Biochemist: The target is a DUF433 domain-containing protein from Alphaproteobacteria, with this sequence: MATVTTRPTASVVSDPEILGGMPVVSGTRVPAETILAYIRKGADVEEIVGDYPYLPLGAREAVEFWARETGRL

The starting design is a 78-residue minibinder: LIRVERRGSYLRVTIRGRIFDQHPHPNGIILTIPKKDAALLVYDNNEIIELKGMSEREAEEVIKDALEIYEEYFIRNQ

Backbone model:
Amino acid sequence: MATVTTRPTASVVSDPEILGGMPVVSGTRVPAETILAYIRKGADVEEIVGDYPYLPLGAREAVEFWARETGRL
Amino acid sequence: LIRVERRGSYLRVTIRGRIFDQHPHPNGIILTIPKKDAALLVYDNNEIIELKGMSEREAEEVIKDALEIYEEYFIRNQ
């Protein structure tokens, strides 16, 4: 937490009103698991943004942090 | 042409030029579309619980495609 940027950036959130509580990138309905799949195959940020141009800044990093904190990485 | 790619916990499906992602949910399935902020949660009784970023007609088409893939992919291969 202390190493997370203080700028308004992406986070992974769970809201029961969004996809039944599935973790998503904040401000979107993009599941964190979708972005994690890109991270696992080593996709660069350009590939992710090419497929999801509306993601907030820092979405890849937010999903990576979330994945490590929850044991997915 | 139908193409199904397993991507960890979800499937990426390409059918007739449409691309969507199918995610499991305890009570149904979640369908999302790459390149747009669109999502659909459908329960096992085919009740649409949440629909965002796509029209009702588009949602019906994606649901039909997902059911076709689910029967062929999960029943026959898993």

Where do they meet?

Structural biologist: The binder's strands and loops cover a largely nonpolar patch formed by target Leu19, Met22, Pro31, Thr34 and Ala37. Target Arg29 and Asp51 supply charges, and its Tyr38, Tyr52 and Tyr54 offer hydrogen bonds. All structures and binding effects here are computed predictions, not measurements.

Biochemist: The first trial gives the binder asparagine in place of Ser9, aspartate in place of Lys36 and proline in place of Asp37. What happens?

Structural biologist: The set is expected to hurt, so the starting sequence remains the working design. Binder Lys36 and Asp37 originally hydrogen-bond to target Tyr54 and Arg29, respectively. Proline may distort their loop, but the variant cannot be placed reliably, so the cause is uncertain.

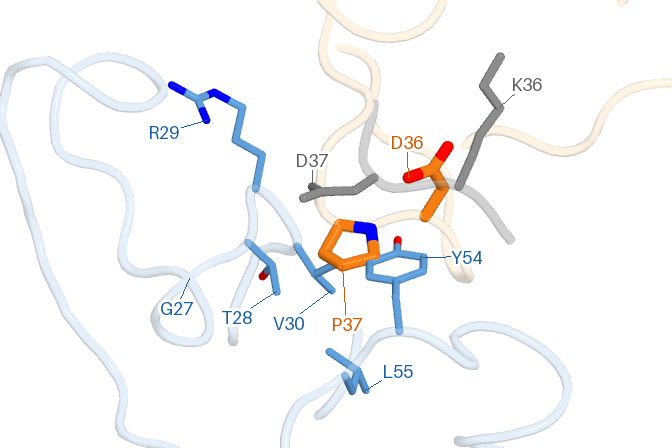
Proline in place of Asp37 and aspartate in place of Lys36, overlaid on the earlier pose, with old side chains gray, new ones orange and target residues, including Arg29 and Tyr54, blue. In every panel, a dashed line is a polar contact in that particular model; the text goes by what most predictions agree on, which may be fewer bonds.

Biochemist: What about phenylalanine in place of Tyr10, valine in place of His23 and glutamate in place of Lys64?

Structural biologist: These are expected to help greatly, and all enter the working design. Binder Phe10 keeps tyrosine's contacts with target Thr34 and Ala37 and adds Tyr38. Position 23 stays against target Pro31 while trading Met22 for Thr34. Less polar side chains plausibly suit this patch, though no substitution earns individual credit. Position 64 makes no lasting contact, and binder Arg12 gains a salt bridge to target Asp51.

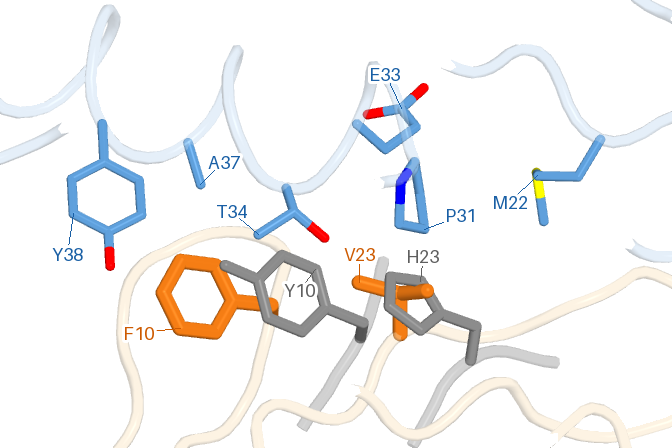
Phenylalanine in place of Tyr10 and valine in place of His23, beside target Pro31, Thr34, Ala37 and Tyr38.

Biochemist: And tyrosine in place of Phe10, leucine in place of Pro26 and alanine in place of Ile30?

Structural biologist: That combination is expected to hurt badly. Binder Ile30 rests on target Leu19, Met22 and Pro31, so alanine might leave a cavity, while tyrosine returns a hydroxyl to the nonpolar patch. Binder Pro26 has no regular target partner. With no dependable model of the variant, these remain inferences.

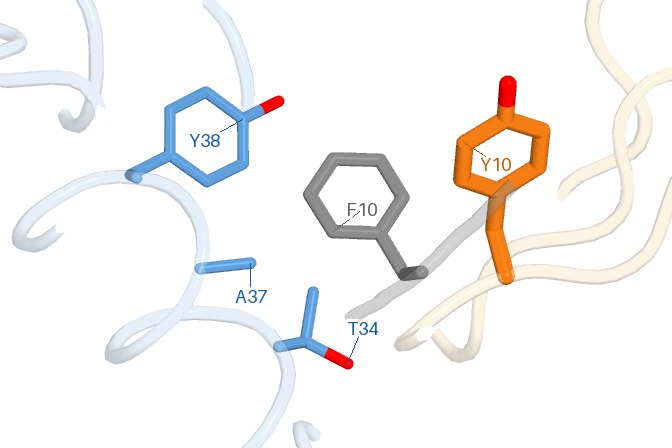
Tyrosine in place of Phe10, near target Thr34, Ala37 and Tyr38.

Biochemist: What does lysine in place of Glu50 do alone?

Structural biologist: It is expected to hurt severely. Binder Glu50 forms a salt bridge with target Arg29 and hydrogen-bonds to the backbone of target Leu19. The variant's placement is unresolved, but reversing the charge probably sacrifices both interactions and repels the arginine.

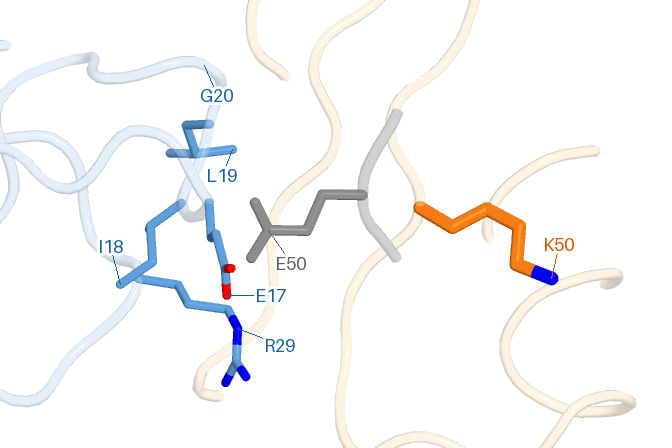
Lysine in place of Glu50, near target Ile18, Leu19 and Arg29.

Biochemist: How about tyrosine in place of Phe10 with threonine in place of Lys35?

Structural biologist: The pair is expected to hurt a great deal. Binder Lys35 bonds to the backbones of target Gly50 and Asp51 and pairs with the latter's charge, which short, neutral threonine cannot do. No clear complex emerges, and the tyrosine may share the blame.

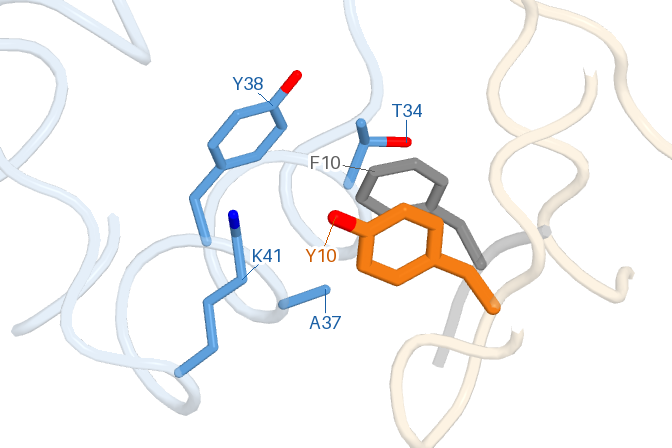
Tyrosine in place of Phe10, with target Thr34, Ala37, Tyr38 and Lys41.

Biochemist: What follows from leucine in place of Val23 and phenylalanine in place of His25?

Structural biologist: Together they are expected to help, and both are kept. Binder Leu23 retains target Pro31 and touches Glu33 instead of Thr34. Binder Phe25 keeps histidine's contact with target Met22 and extends over Gly20. Larger nonpolar groups seem to cover this surface better, with glycine leaving room for a ring.

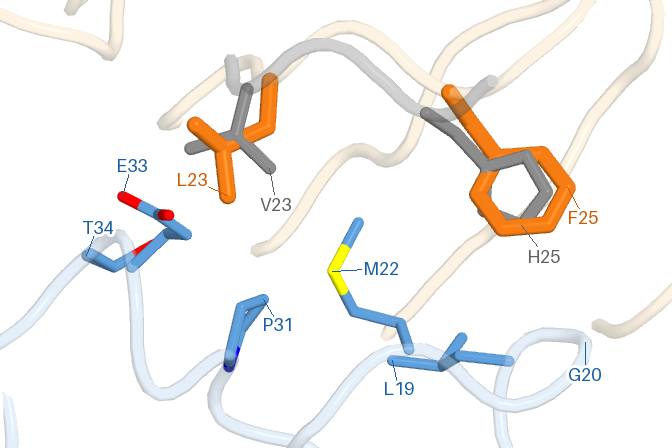
Leucine in place of Val23 and phenylalanine in place of His25, beside target Gly20, Met22, Pro31 and Glu33.

Biochemist: And leucine in place of Phe10 with phenylalanine in place of Asp21?

Structural biologist: This trial is expected to hurt considerably. It removes the binder ring lying against target Thr34, Ala37 and Tyr38, along with the carboxylate that hydrogen-bonds to target Tyr52. Either loss could matter, and the new contacts are too uncertain to read.

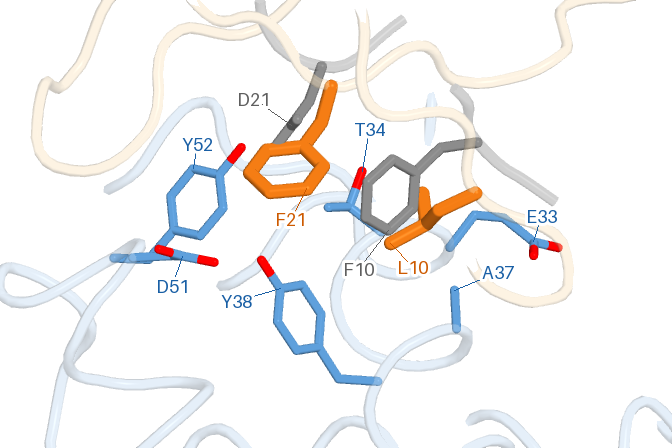
Leucine in place of Phe10 and phenylalanine in place of Asp21, overlaid on the earlier pose near target Thr34, Tyr38 and Tyr52.

Biochemist: What about histidine in place of Lys52?

Structural biologist: That substitution is expected to help, and it joins the working design. The binder's lysine lies against target Arg29, putting positive charges close together. Histidine, usually neutral, keeps the contact and presumably relieves the repulsion.

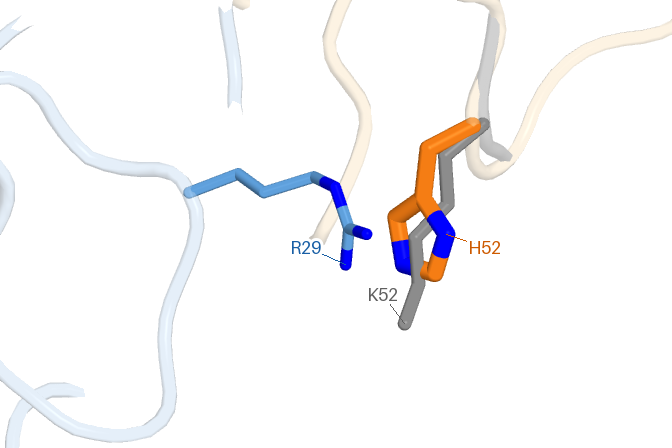
Histidine in place of Lys52, beside target Arg29.

Biochemist: And isoleucine in place of Met54?

Structural biologist: Little change is expected, so methionine stays. Neither side chain at this binder loop position consistently reaches the target, which fits the result.

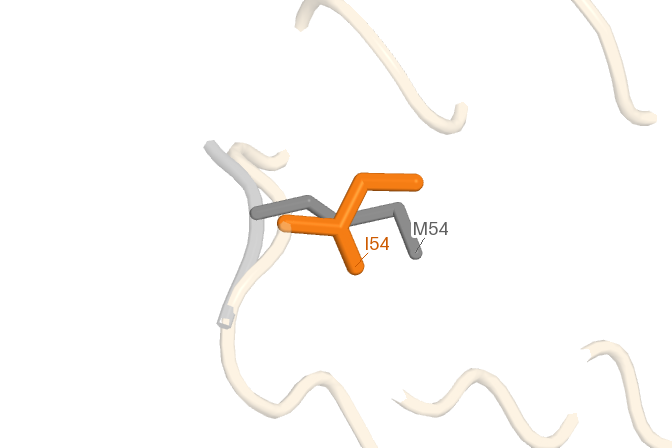
Isoleucine in place of Met54, with no target residue close enough to draw.

Biochemist: How does the binder fare with phenylalanine in place of Leu23, asparagine in place of Asp37 and arginine in place of His52?

Structural biologist: These are expected to hurt. Binder Phe23 touches target Met22 and Pro31 but leaves Glu33, and binder Asn37 adds hydrogen bonds to target Arg29 and Tyr54. However, binder Arg52 restores positive charge beside that arginine, while binder Arg12 loses its bonds to target Tyr38 and Asp51. Those costs may outweigh the gains.

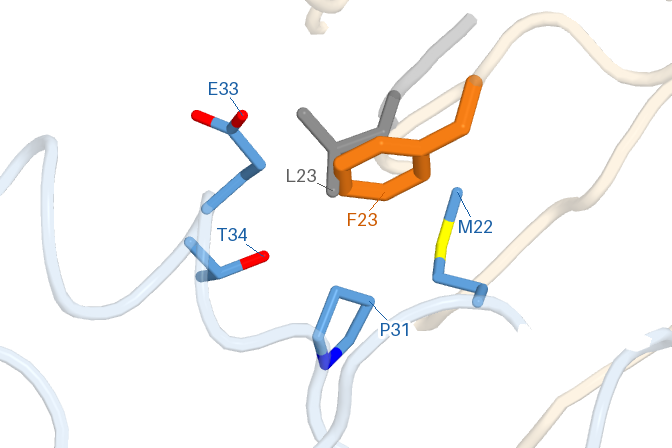
Phenylalanine in place of Leu23, near target Met22, Pro31 and Glu33.

Biochemist: What of lysine in place of Arg12, tryptophan in place of Asp21 and tyrosine in place of His52?

Structural biologist: They are expected to hurt sharply. Binder Arg12 links target Tyr38 and Asp51, and lysine keeps its charge without its branched hydrogen-bonding group. Tryptophan cannot mimic aspartate's bond to target Tyr52, and the binder's new tyrosine may crowd target Arg29. There is no trustworthy structure to distinguish these possibilities.

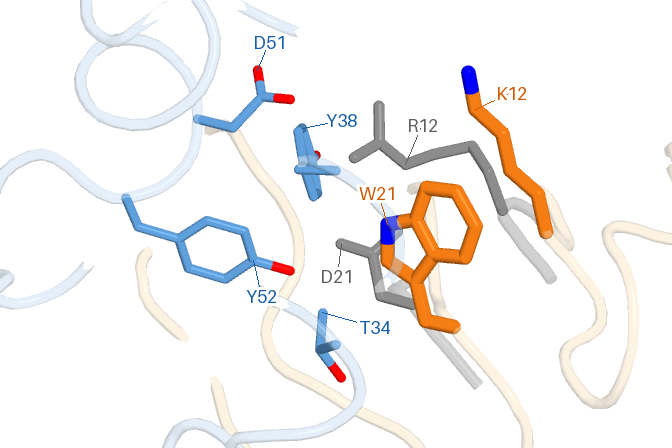
Tryptophan in place of Asp21 and lysine in place of Arg12, near target Tyr38, Asp51 and Tyr52.

Biochemist: And isoleucine in place of Leu41, glycine in place of Asn46 and arginine in place of Glu68?

Structural biologist: Taken together, they are expected to hurt heavily. Binder position 41 still touches target Leu19, and the other two lack stable target contacts before and after. Binder Lys35 loses its salt bridge to target Asp51, and binder Leu23 leaves target Glu33, but the substituted residues' own contacts do not explain the setback.

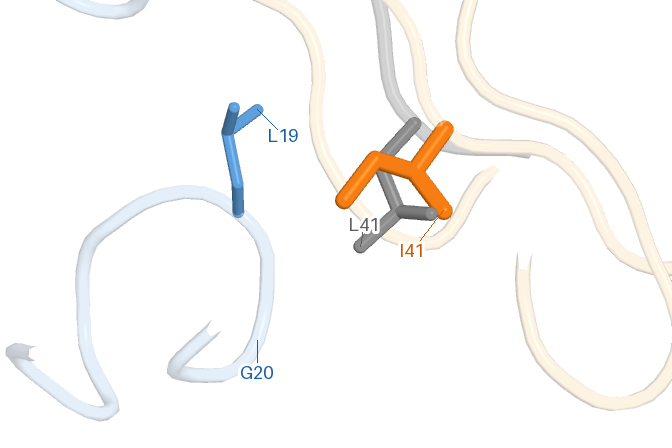
Isoleucine in place of Leu41, beside target Leu19 and Gly20.

Biochemist: What does valine in place of Ile30 do?

Structural biologist: It is expected to make little difference, and isoleucine is retained. Valine still reaches target Leu19 and Met22, so a slightly smaller branched nonpolar side chain apparently suffices.

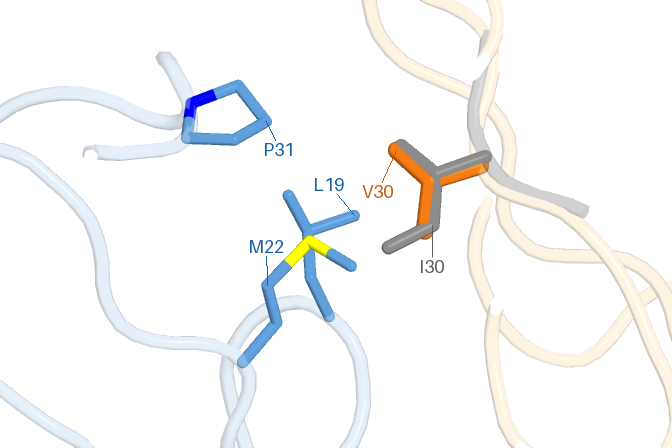
Valine in place of Ile30, near target Leu19, Met22 and Pro31.

Biochemist: How about leucine in place of Gln22 and arginine in place of Glu60?

Structural biologist: The pair is expected to help, and the working design takes both. Neither binder position, one on a strand and one on the helix, steadily touches the target in either form, so the contacts leave this gain unexplained.

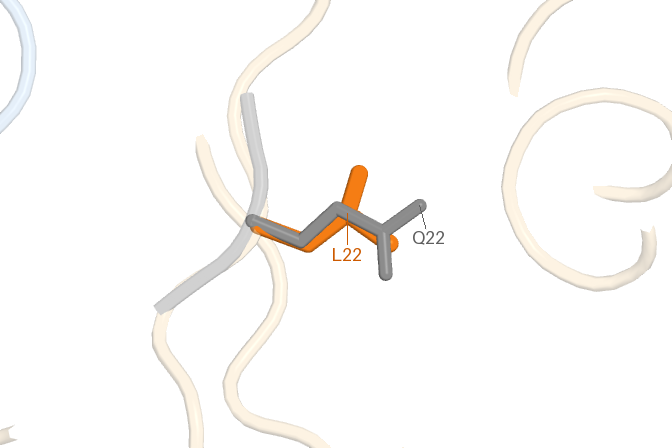
Leucine in place of Gln22, with no target residue near enough to show.

Biochemist: And methionine in place of Arg12, leucine in place of Pro34 and glycine in place of Ala39?

Structural biologist: This set is expected to hurt greatly. Methionine cannot reproduce arginine's polar bonds to target Tyr38 and Asp51. Binder Pro34 also rests on that aspartate, and binder Ala39 sits against target Leu19 and Arg29, where glycine offers no side chain. Any could contribute, as the variant finds no convincing fit.

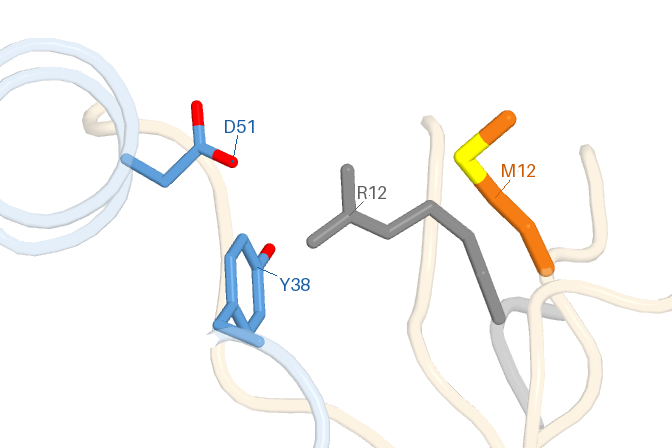
Methionine in place of Arg12, near target Tyr38 and Asp51.

Biochemist: What about isoleucine in place of Arg12 with asparagine in place of Ile30?

Structural biologist: They are expected to hurt badly. Isoleucine cannot supply the bonds to target Tyr38 and Asp51, and asparagine would set a polar amide against target Leu19 and Met22. Both look like chemical mismatches, although how this variant sits is unclear.

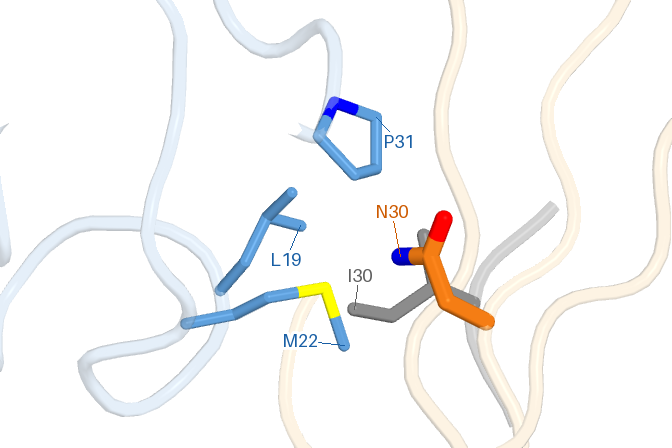
Asparagine in place of Ile30, near target Leu19, Met22 and Pro31.

Biochemist: And glutamine in place of Leu22, histidine in place of Phe25 and asparagine in place of Asp37?

Structural biologist: By a wide margin, these are expected to hurt. Binder His25 only grazes target Gly20 and Met22, which phenylalanine covers, and binder Glu50 loses its salt bridge to target Arg29. Position 37 keeps its contact with target Tyr54, and position 22 still has no steady partner. Looser packing and the lost bridge may both contribute.

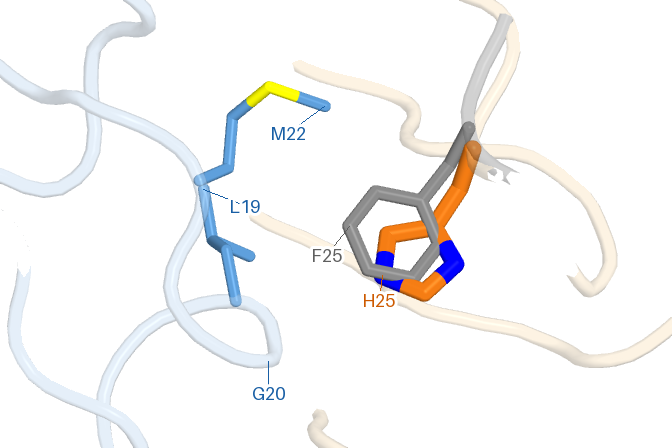
Histidine in place of Phe25, beside target Leu19, Gly20 and Met22.

Biochemist: Which design comes out best overall?

Structural biologist: The working design carrying Phe10, Leu22, Leu23, Phe25, His52, Arg60 and Glu64 is predicted to be far better than the start, with a confidently modelled interface. Its sequence is: LIRVERRGSFLRVTIRGRIFDLLPFPNGIILTIPKKDAALLVYDNNEIIELHGMSEREAREVIEDALEIYEEYFIRNQ

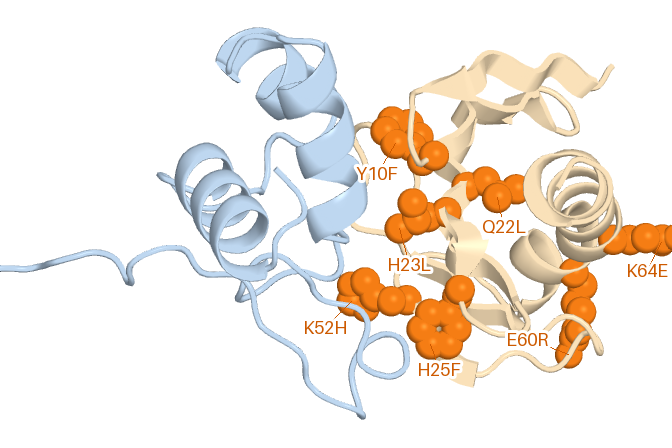
The whole final complex, with the target pale blue, the binder pale orange and side chains that differ from the start as orange spheres.

Biochemist: So what does this target want from a binder?

Structural biologist: The predictions favor nonpolar strand residues: phenylalanine at binder position 10 against target Thr34, Ala37 and Tyr38, leucine at 23 on target Pro31, phenylalanine at 25 over target Gly20 and Met22, and isoleucine or valine at 30 against target Leu19 and Met22. Binder Ala39 and Leu41 also cover that leucine.

Around these, they favor matched polar partners: binder Glu50 for target Arg29, binder Arg12 and Lys35 for target Asp51, and binder Asp21 for target Tyr52. The clearest lesson, resting on single substitutions, is to avoid positive charge facing target Arg29, keeping glutamate at binder position 50 and histidine at 52. Less certainly, because those substitutions come in groups, the predictions disfavor polar or tiny side chains on the nonpolar patch and the replacement of binder Arg12, Asp21, Lys35 or Asp37.